Mutating a minibinder against Thermotogae Cas4

The target was the CRISPR-associated exonuclease Cas4 from Thermotogae, possibly a single domain of it: MDLLQRQPRIGGNAINYYFTCKTQLWFFLHNITMEDTSEYVALGKLLQETYSEGEEKDIQFDEISLDIFRPLKEVVEIKRSREIKEAHIYQLKYYLYYLKIRYGITGFTGKLTYPNIHKTMKVSLNPEDERKLQEAITEITKIFYRKNMIPPKYKKICRKCSYFELCFS

The starting design was a 66-residue minibinder: SKYEDEIIGNFQSIIREKMENYTRRQRRMAAEGEDGLTAAEAERKIARQRRQFQRFFRQLVRFVRQ

In silico complex, binder last:
């Protein structure tokens, strides 16, 4: 890795894009958006408040944006999608992985909520997930250093993407 | 730097091509009466898409050069 180049800060949204569309991932990693979406909640503040109620540790979270709730040591993610997607599940697993690797925090579980279809799922982190997330982090880093976007591959869902005309016109 | 200029130039070319393709498509659709699209509606869509691409390109330049 070139030490003179910026390393990407990998948050949950980058993981989501990795499992959804690597073309969108490239734009996201360079802070380029066709929509004005600000999804970064200061995870460090919220988690620090929750965690400090039970133990005194200085916890800092940089690129993580998620909903953390409850003394049950639970990370909650809410998706307005009407479809359960792998990207949503791995995004939440990434938050659990980040807590473990970055801060040594275990014992949290994930709760993935889809209010528009009244569904809630529990998510946990297993060794296979950790391997897959490490691979994802490596690939995201490689994508960040590309000079150009990854050539788009058409899918029906692309018609709903804010980048559609940039990719396919 | 030269690296930054190359990325910006590559995207400038992509945006120009995509904007031309979009413009041609909207005007063709209006001329053929496809989906009830009028010439006036086509020109409004073209103008909106051009503004979106301009905002995107400005963001690209700003973040690439920081």
């Amino acid at each position: 890795m070139d030490l003179l180049q910026r390393q990407p800060r990998i948050g949950g949204n980058a993981i989501n894009y990795y499992f959804t569309c690597k073309t969108q991932l490239w734009f996201f990693l360079h802070n380029i958006t066709m929509e004005d979406t600000s999804e970064y909640v200061a995870l460090g503040k919220l988690l620090q408040e929750t965690y400090s109620e039970g133990e005194e540790k200085d916890i800092q979270f940089d690129e993580i944006s998620l909903d953390i709730f409850r003394p049950l040591k639970e990370v909650v993610e809410i998706k307005r999608s009407r479809e359960i997607k792998e990207a949503h599940i791995y995004q939440l697993k990434y938050y659990l992985y980040y807590l473990k690797i970055r801060y040594g925090i275990t014992g949290f579980t994930g709760k993935l909520t889809y209010p528009n279809i009244h569904k809630t799922m529990k998510v946990s982190l297993n060794p296979e997930d950790e391997r897959k997330l490490q691979e994802a982090i490596t690939e995201i880093t490689k994508i960040f250093y590309r000079k150009n976007m990854i050539p788009p591959k058409y899918k029906k869902i692309c018609r709903k993407c804010s980048y559609f005309e940039l990719c396919f016109s | 730097s030269k690296y930054e200029d190359e990325i910006i130039g590559n995207f400038q070319s992509i945006i120009r091509e995509k904007m031309e393709n979009y413009t041609r498509r909207q005007r063709r659709m209006a001329a053929e009466g496809e989906d009830g699209l009028t010439a006036a509606e086509a020109e409004r869509k073209i103008a909106r898409q051009r503004r979106q691409f301009q905002r995107f390109f400005r963001q690209l330049v700003r973040f690439v050069r920081q």

Two binder helices lay across the site. The first ran from target Lys147, Asn148 and Met149, past Trp26 and Phe27, to the chain's end at Glu165 through Ser169. The second covered the target's Asn31 to Met34 loop, along with Tyr163, Glu165 and Leu166. All structures and binding effects described here were computed, not measured. Each candidate was made from the best design up to that point, the working design, and compared with it.

1. Arg25→Asn/Gln49→Glu was predicted to come out far behind the starting design. Binder Arg25 had formed a salt bridge with target Glu165 and a hydrogen bond to Ser169, while binder Gln49 lay against that same glutamate. The candidate could not be placed reliably. Removing a positive charge and adding a negative one beside Glu165 plausibly both hurt.

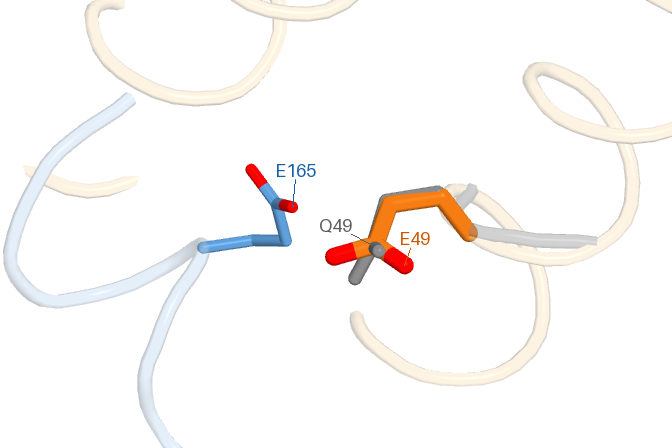
Gln49→Glu overlaid on the earlier pose near target Glu165, with the old side chain gray, the new one orange and target residues blue. The close-ups each come from a single predicted structure, whose polar contacts are dashed; only those that persist from model to model count as bonds in the text.

2. Leu60→Ile made for a better predicted binder and became the working design. Leucine had packed against target Ile32, whereas isoleucine only grazed Ile32 and Trp26. Binder Phe63 gained contact with Ile32, and binder Asn10 lost its hydrogen bond to target Asn148. These exchanges did not clearly explain the gain.

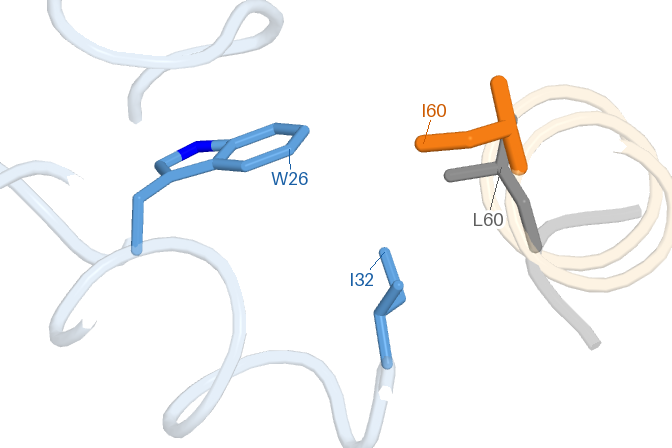
Leu60→Ile beside target Trp26 and Ile32.

3. After Arg25→Val, the binder was expected to hold the target far more loosely. No dependable pose emerged. A short hydrocarbon side chain could replace neither the salt bridge to target Glu165 nor the hydrogen bond to Ser169, and this time the loss belonged to position 25 alone.

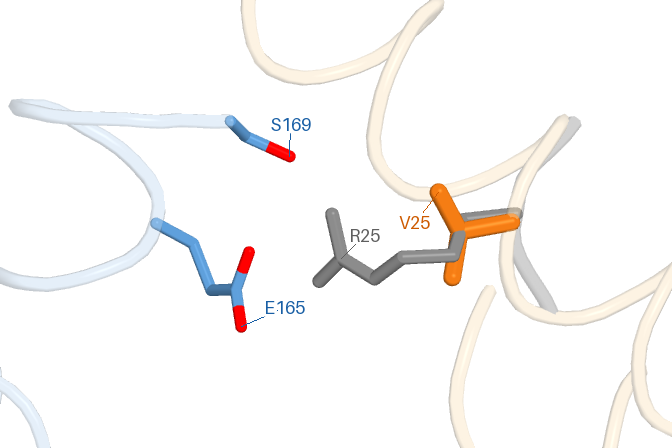
Arg25→Val overlaid on the earlier pose, with target Glu165 and Ser169.

4. With Ile7→Met, modelled binding dropped. The isoleucine, on the first helix, had only brushed target Lys147 and Asn148, and methionine found no consistent partner. Binder Phe63 also lost its packing against target Ile32, so the cost may have been indirect.

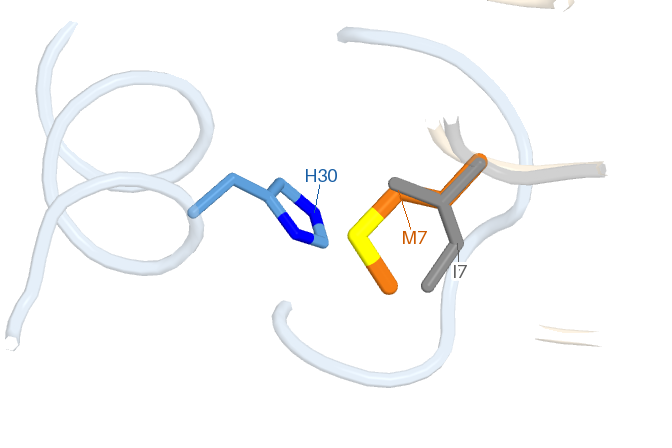
Ile7→Met near target His30, with the old binder overlaid on the new pose.

5. Arg25→His was predicted to finish far behind the working design, and its position on the target was unresolved. Histidine can hydrogen-bond, but it is shorter than arginine and mostly neutral. Polarity alone was apparently not enough to engage target Glu165 and Ser169.

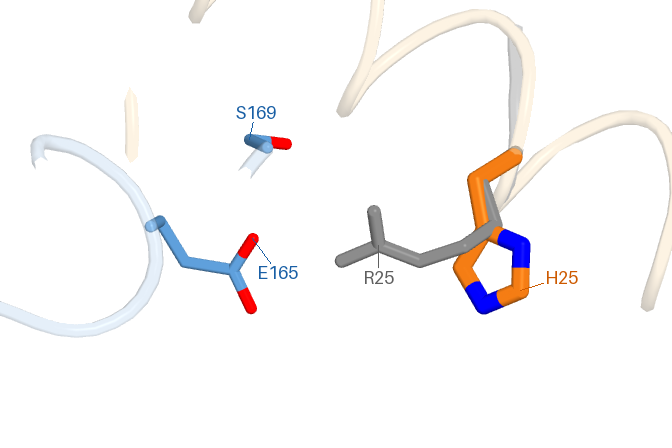
Arg25→His overlaid on the earlier pose, with target Glu165 and Ser169.

6. Lys18→Pro/Arg25→Ala made for a much worse predicted binder, with no reliable pose. Binder Lys18 had lain against target Leu166 and Ser169, with hydrogen bonds to Ser169 and the Cys167 backbone. Proline would remove that long side chain and probably distort the first helix, though losing Arg25 could have accounted for the result by itself.

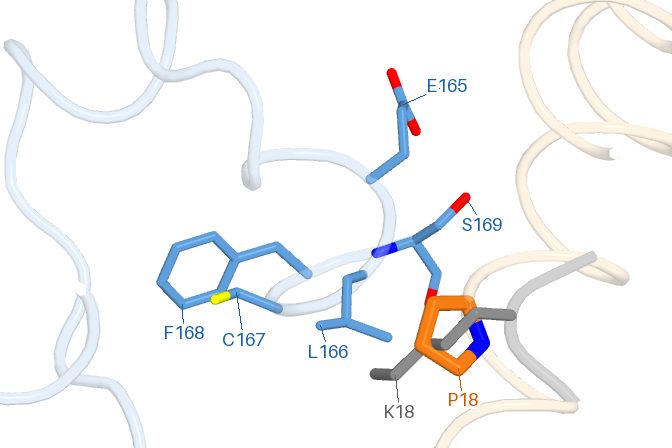
Lys18→Pro overlaid on the earlier pose, with target Glu165 through Ser169.

7. After Gln49→Val/Gln52→Arg/Gln59→Asn, the modelled hold on the target was far looser. Along the second helix, Gln49 had packed against target Glu165, Gln52 had skimmed Met34 and Glu35, and Gln59 had rested on Ile32 while hydrogen-bonding to the Thr33 backbone. The shorter asparagine might not have reached that backbone, but the pose was uncertain and no single mutation could be blamed.

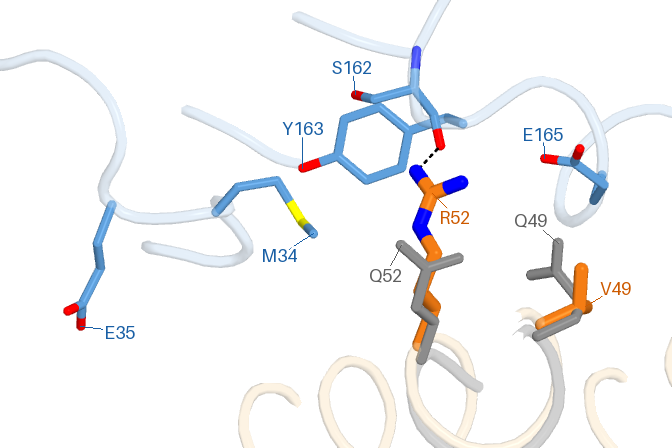
Gln52→Arg and Gln49→Val, with target Met34, Glu35, Ser162, Tyr163 and Glu165.

8. With Tyr3→Glu, predicted binding rose sharply, and the mutation was carried forward. Near the start of the first helix, tyrosine had simply packed against target Lys147. Glutamate kept that packing and added a salt bridge, the likely source of the gain in this setting.

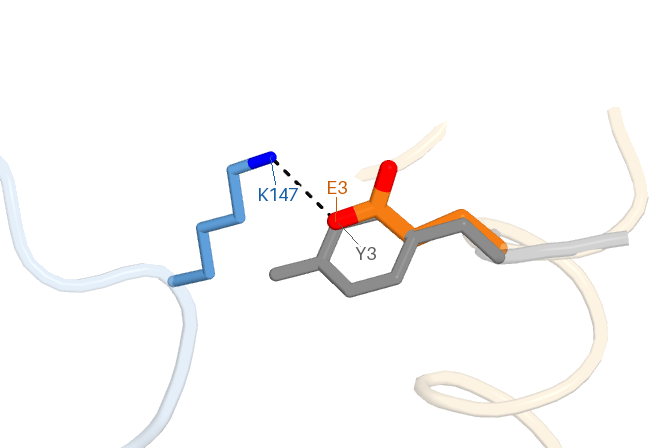
Tyr3→Glu beside target Lys147.

9. Phe11→Thr was computed to fall far behind the working design. The ring had packed against target Trp26 and Met149, and the small, polar threonine made no lasting contact. Hydrogen bonds from binder Arg25 to target Ser169 and from binder Arg55 to the target Thr33 backbone also disappeared, as did binder Phe56's packing on target Tyr163. The ring seemed to help seat both helices.

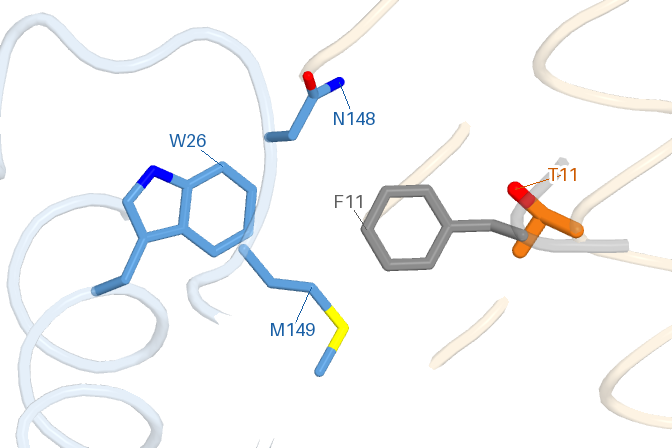
Phe11→Thr with target Trp26, Asn148 and Met149.

10. Ile15→Val/Ile60→Lys made for a better predicted binder, and both mutations were kept. Binder position 15 only grazed target Leu166 before and after. Lys60 packed against target Ile32 and hydrogen-bonded to His30, a pairing suited to its long stem and polar tip. The pose shifted, taking binder Phe11 from target Met149 to Ile32 and bringing binder Gln59 against target Asn31, while backbone hydrogen bonds to target Ser169 were lost. Neither mutation could be credited separately.

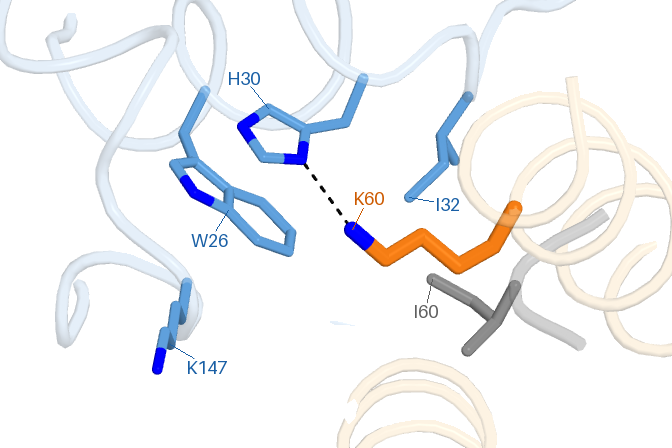
Ile60→Lys with target Trp26, His30, Ile32 and Lys147.

11. After Glu3→Phe/Gln52→Arg/Gln59→Thr, the binder was predicted to grip far more loosely. In a shifted pose, Phe3 exchanged the salt bridge with target Lys147 for packing on His30, Phe144 and Tyr145, and Arg52 left target Met34 to pair with Glu165. Thr59 barely reached target Thr33, where glutamine had hydrogen-bonded to both Asn31 and Thr33. Binder Lys18 and Asn21 also lost contacts with target Ser169. The new interactions apparently could not repay these losses.

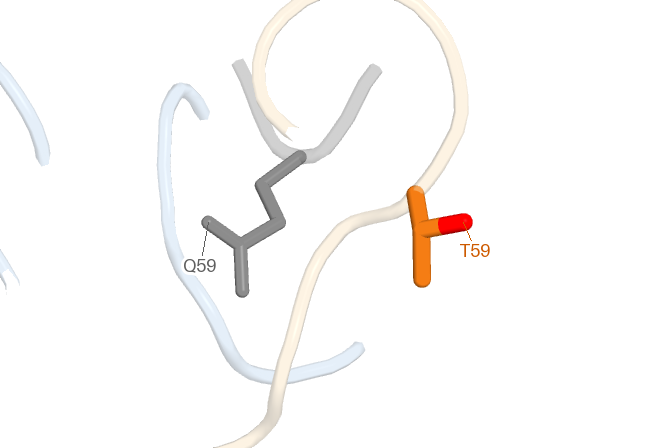
Gln59→Thr with the old binder overlaid on the new pose and no target residue near enough to draw.

12. With Lys60→Gln/Phe63→His, modelled binding fell steeply and no pose was trustworthy. Binder Lys60 had engaged target His30 and Ile32, and binder Phe63 had nestled among target Arg6, His30, Asn31 and Phe144. A smaller, more polar ring might have filled that space poorly, but the two mutations were not tested apart.

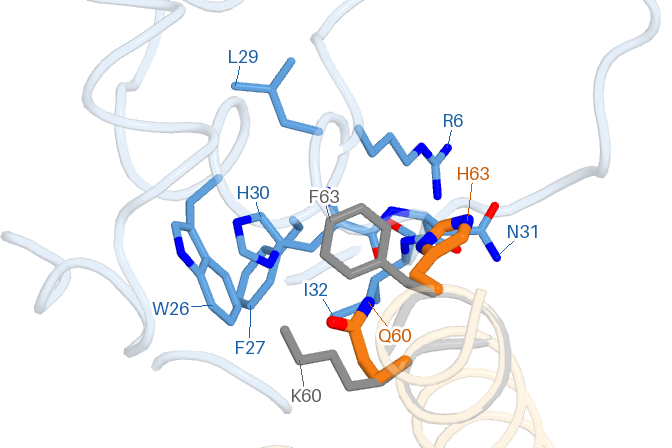
Phe63→His and Lys60→Gln overlaid on the earlier pose, with target Arg6, Trp26, Phe27 and Leu29 through Ile32.

13. Gln52→Met was predicted to come out level with the working design and was not kept. Both side chains packed against target Met34. Binder Arg55 gained contacts with target Thr33 and Met34, while binder Phe11 lost target Trp26 and binder Gln59 lost a hydrogen bond to Thr33. Extra hydrophobicity here seemed to bring no net benefit.

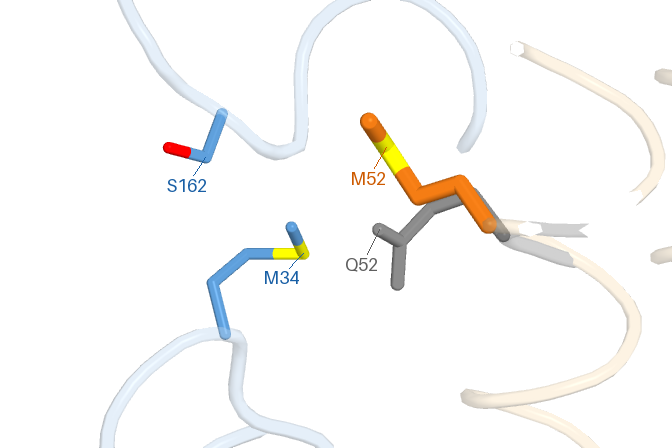
Gln52→Met with target Met34 and Ser162.

14. Tyr22→Asp/Lys60→Glu/Gln66→Asp made for a far worse predicted binder that could not be placed with confidence. Binder Tyr22 had packed against target Glu165, Lys60 against target His30 and Ile32, and the terminal Gln66 had hydrogen-bonded to target Arg6. Repulsion between Asp22 and Glu165 was one plausible cause among three added acids.

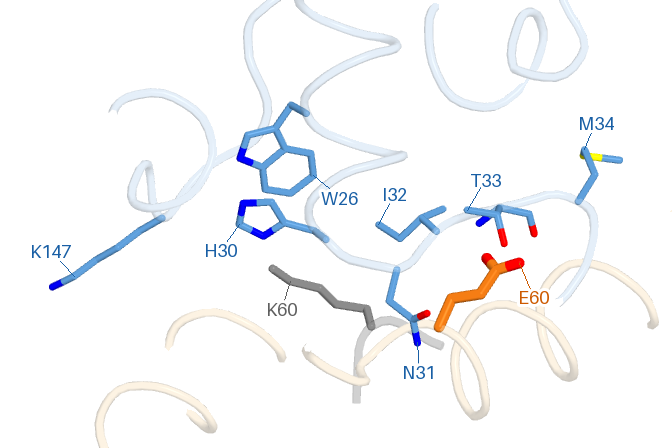
Lys60→Glu overlaid on the earlier pose, with target Trp26, His30 through Met34, and Lys147.

15. After Glu3→Tyr/Lys60→Leu/Arg62→Asp, the binder was expected to hold on more tightly, and all three mutations were adopted. Tyr3 gave up the salt bridge but now packed against target Leu3, Leu4 and Lys147 and hydrogen-bonded to the Tyr145 backbone, much more than it had done at the start. Leu60 packed against target His30 and Ile32. Asp62 made no steady contact, where arginine had brushed target Asn31. Binder Ser1 and Glu4 also engaged the target's N-terminus. This broader footprint may have outweighed the lost polar contacts, though no mutation was isolated.

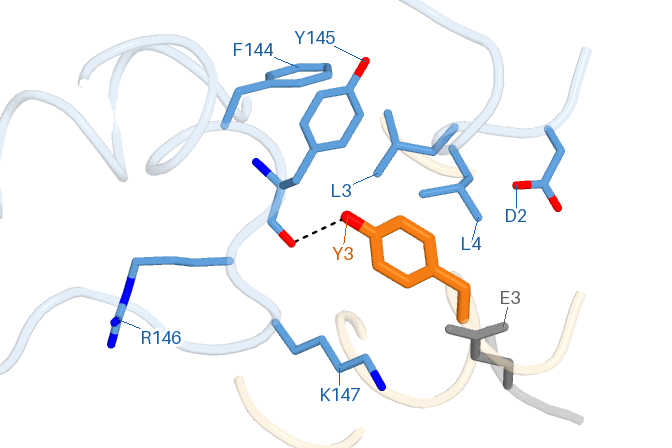
Glu3→Tyr with target Asp2, Leu3, Leu4 and Phe144 through Lys147.

16. With Arg25→Met/Phe53→Val, predicted binding dropped heavily and the pose was unresolved. Methionine offered length but no charge for target Glu165, and valine was probably too small to cover target Glu165 and Leu166 as the ring had. Given the earlier results at position 25, the contribution of Val53 remained unknown.

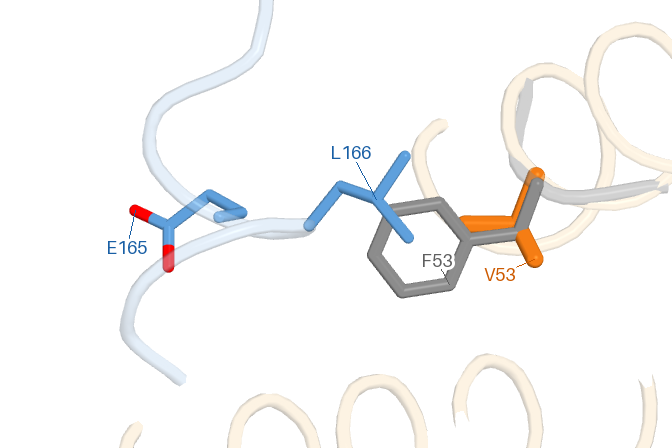
Phe53→Val overlaid on the earlier pose, with target Glu165 and Leu166.

17. Leu60→Val was modelled as coming out far behind the working design. Leucine had packed against target His30 and Ile32, while valine only grazed Ile32. Binder Phe11 lost target Ile32 and Leu166, and binder Gln52 lost target Met34, although binder Phe56 gained target Phe27. Valine may have been too small, but isoleucine had done well earlier with similarly light contact, so direct packing was not the whole explanation.

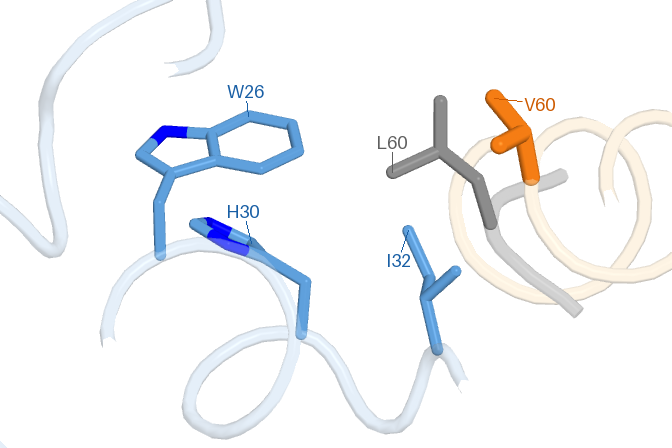
Leu60→Val with target Trp26, His30 and Ile32.

18. Glu4→Ala/Phe11→Ile/Phe56→Arg made for a much poorer predicted binder, with no credible pose. Binder Glu4 had contacted target Leu3 and Asp2, despite sharing the latter's charge. Binder Phe11 had covered target Trp26, Ile32 and Leu166, and binder Phe56 had covered target Ile32, Met34, Tyr163 and Leu166. Losing both rings and putting a charge on this hydrophobic patch probably dominated.

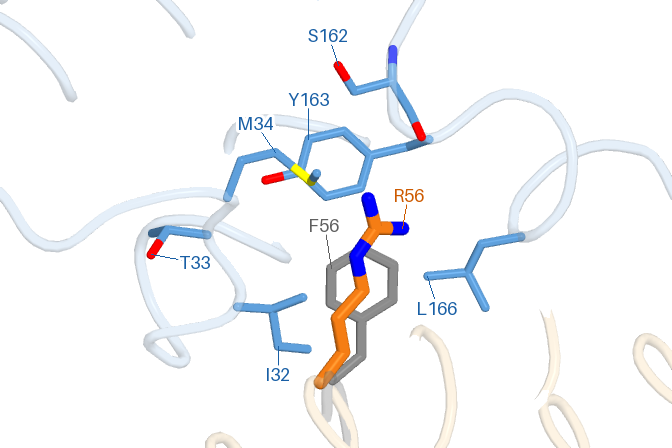
Phe56→Arg overlaid on the earlier pose, with target Ile32, Thr33, Met34, Ser162, Tyr163 and Leu166.

19. After Ser1→Ala/Phe11→Leu, the predicted hold was far looser. Alanine lost serine's hydrogen bond to target Asp2. Leu11 kept target Trp26 and Ile32 and gained Phe27, but no longer reached Leu166. A need for the full aromatic ring would fit the other results at position 11, although Ala1 might have contributed.

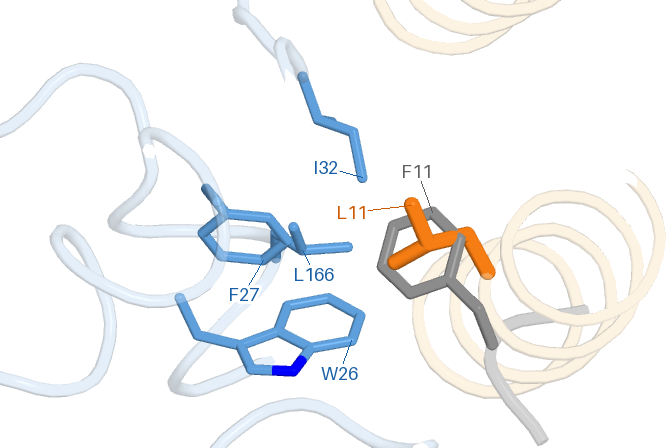
Phe11→Leu with target Trp26, Phe27, Ile32 and Leu166.

The best design overall was candidate 15: SKYEDEIIGNFQSIVREKMENYTRRQRRMAAEGEDGLTAAEAERKIARQRRQFQRFFRQLVDFVRQ

It had a confidently modelled interface and was predicted to bind far better than the start. Because positions 3 and 60 had reverted, it differed only by Ile15→Val/Arg62→Asp. Neither residue made substantial target contact, so their effect was presumably indirect, perhaps through how the helices sat.

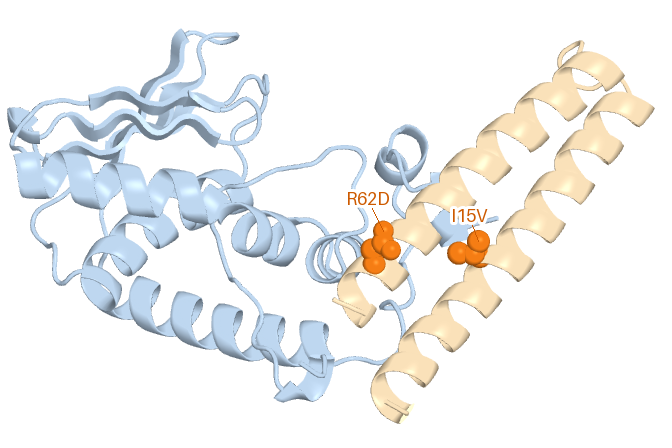
The final complex, with the target pale blue, the binder pale orange and side chains that differ from the start as orange spheres.

The predictions favored a binder with an aromatic center and polar contacts around it. Binder Phe11 and Phe56 covered the target's hydrophobic patch around Trp26, Ile32, Met34 and Leu166, flanked by binder Phe53 and Phe63. Of these rings, only Phe11 was tested alone. Binder Arg25 was the clearest polar requirement, supplying a long, positive side chain for target Glu165 and Ser169. Binder Lys18 and Gln59 reached target backbone and appeared worth keeping, though each was changed only alongside other residues.

Other positions depended on context. Binder position 3 did well with glutamate paired to target Lys147, or with tyrosine when it also reached target Leu3, Leu4 and Tyr145. Position 60 accepted leucine, isoleucine or lysine beside target Ile32, position 52 accepted glutamine or methionine, and position 7 preferred isoleucine to methionine. The predictions argued against replacing Arg25, shrinking the central rings or putting valine at position 60, and, less directly, against acids facing target Glu165 or a charge on the hydrophobic patch.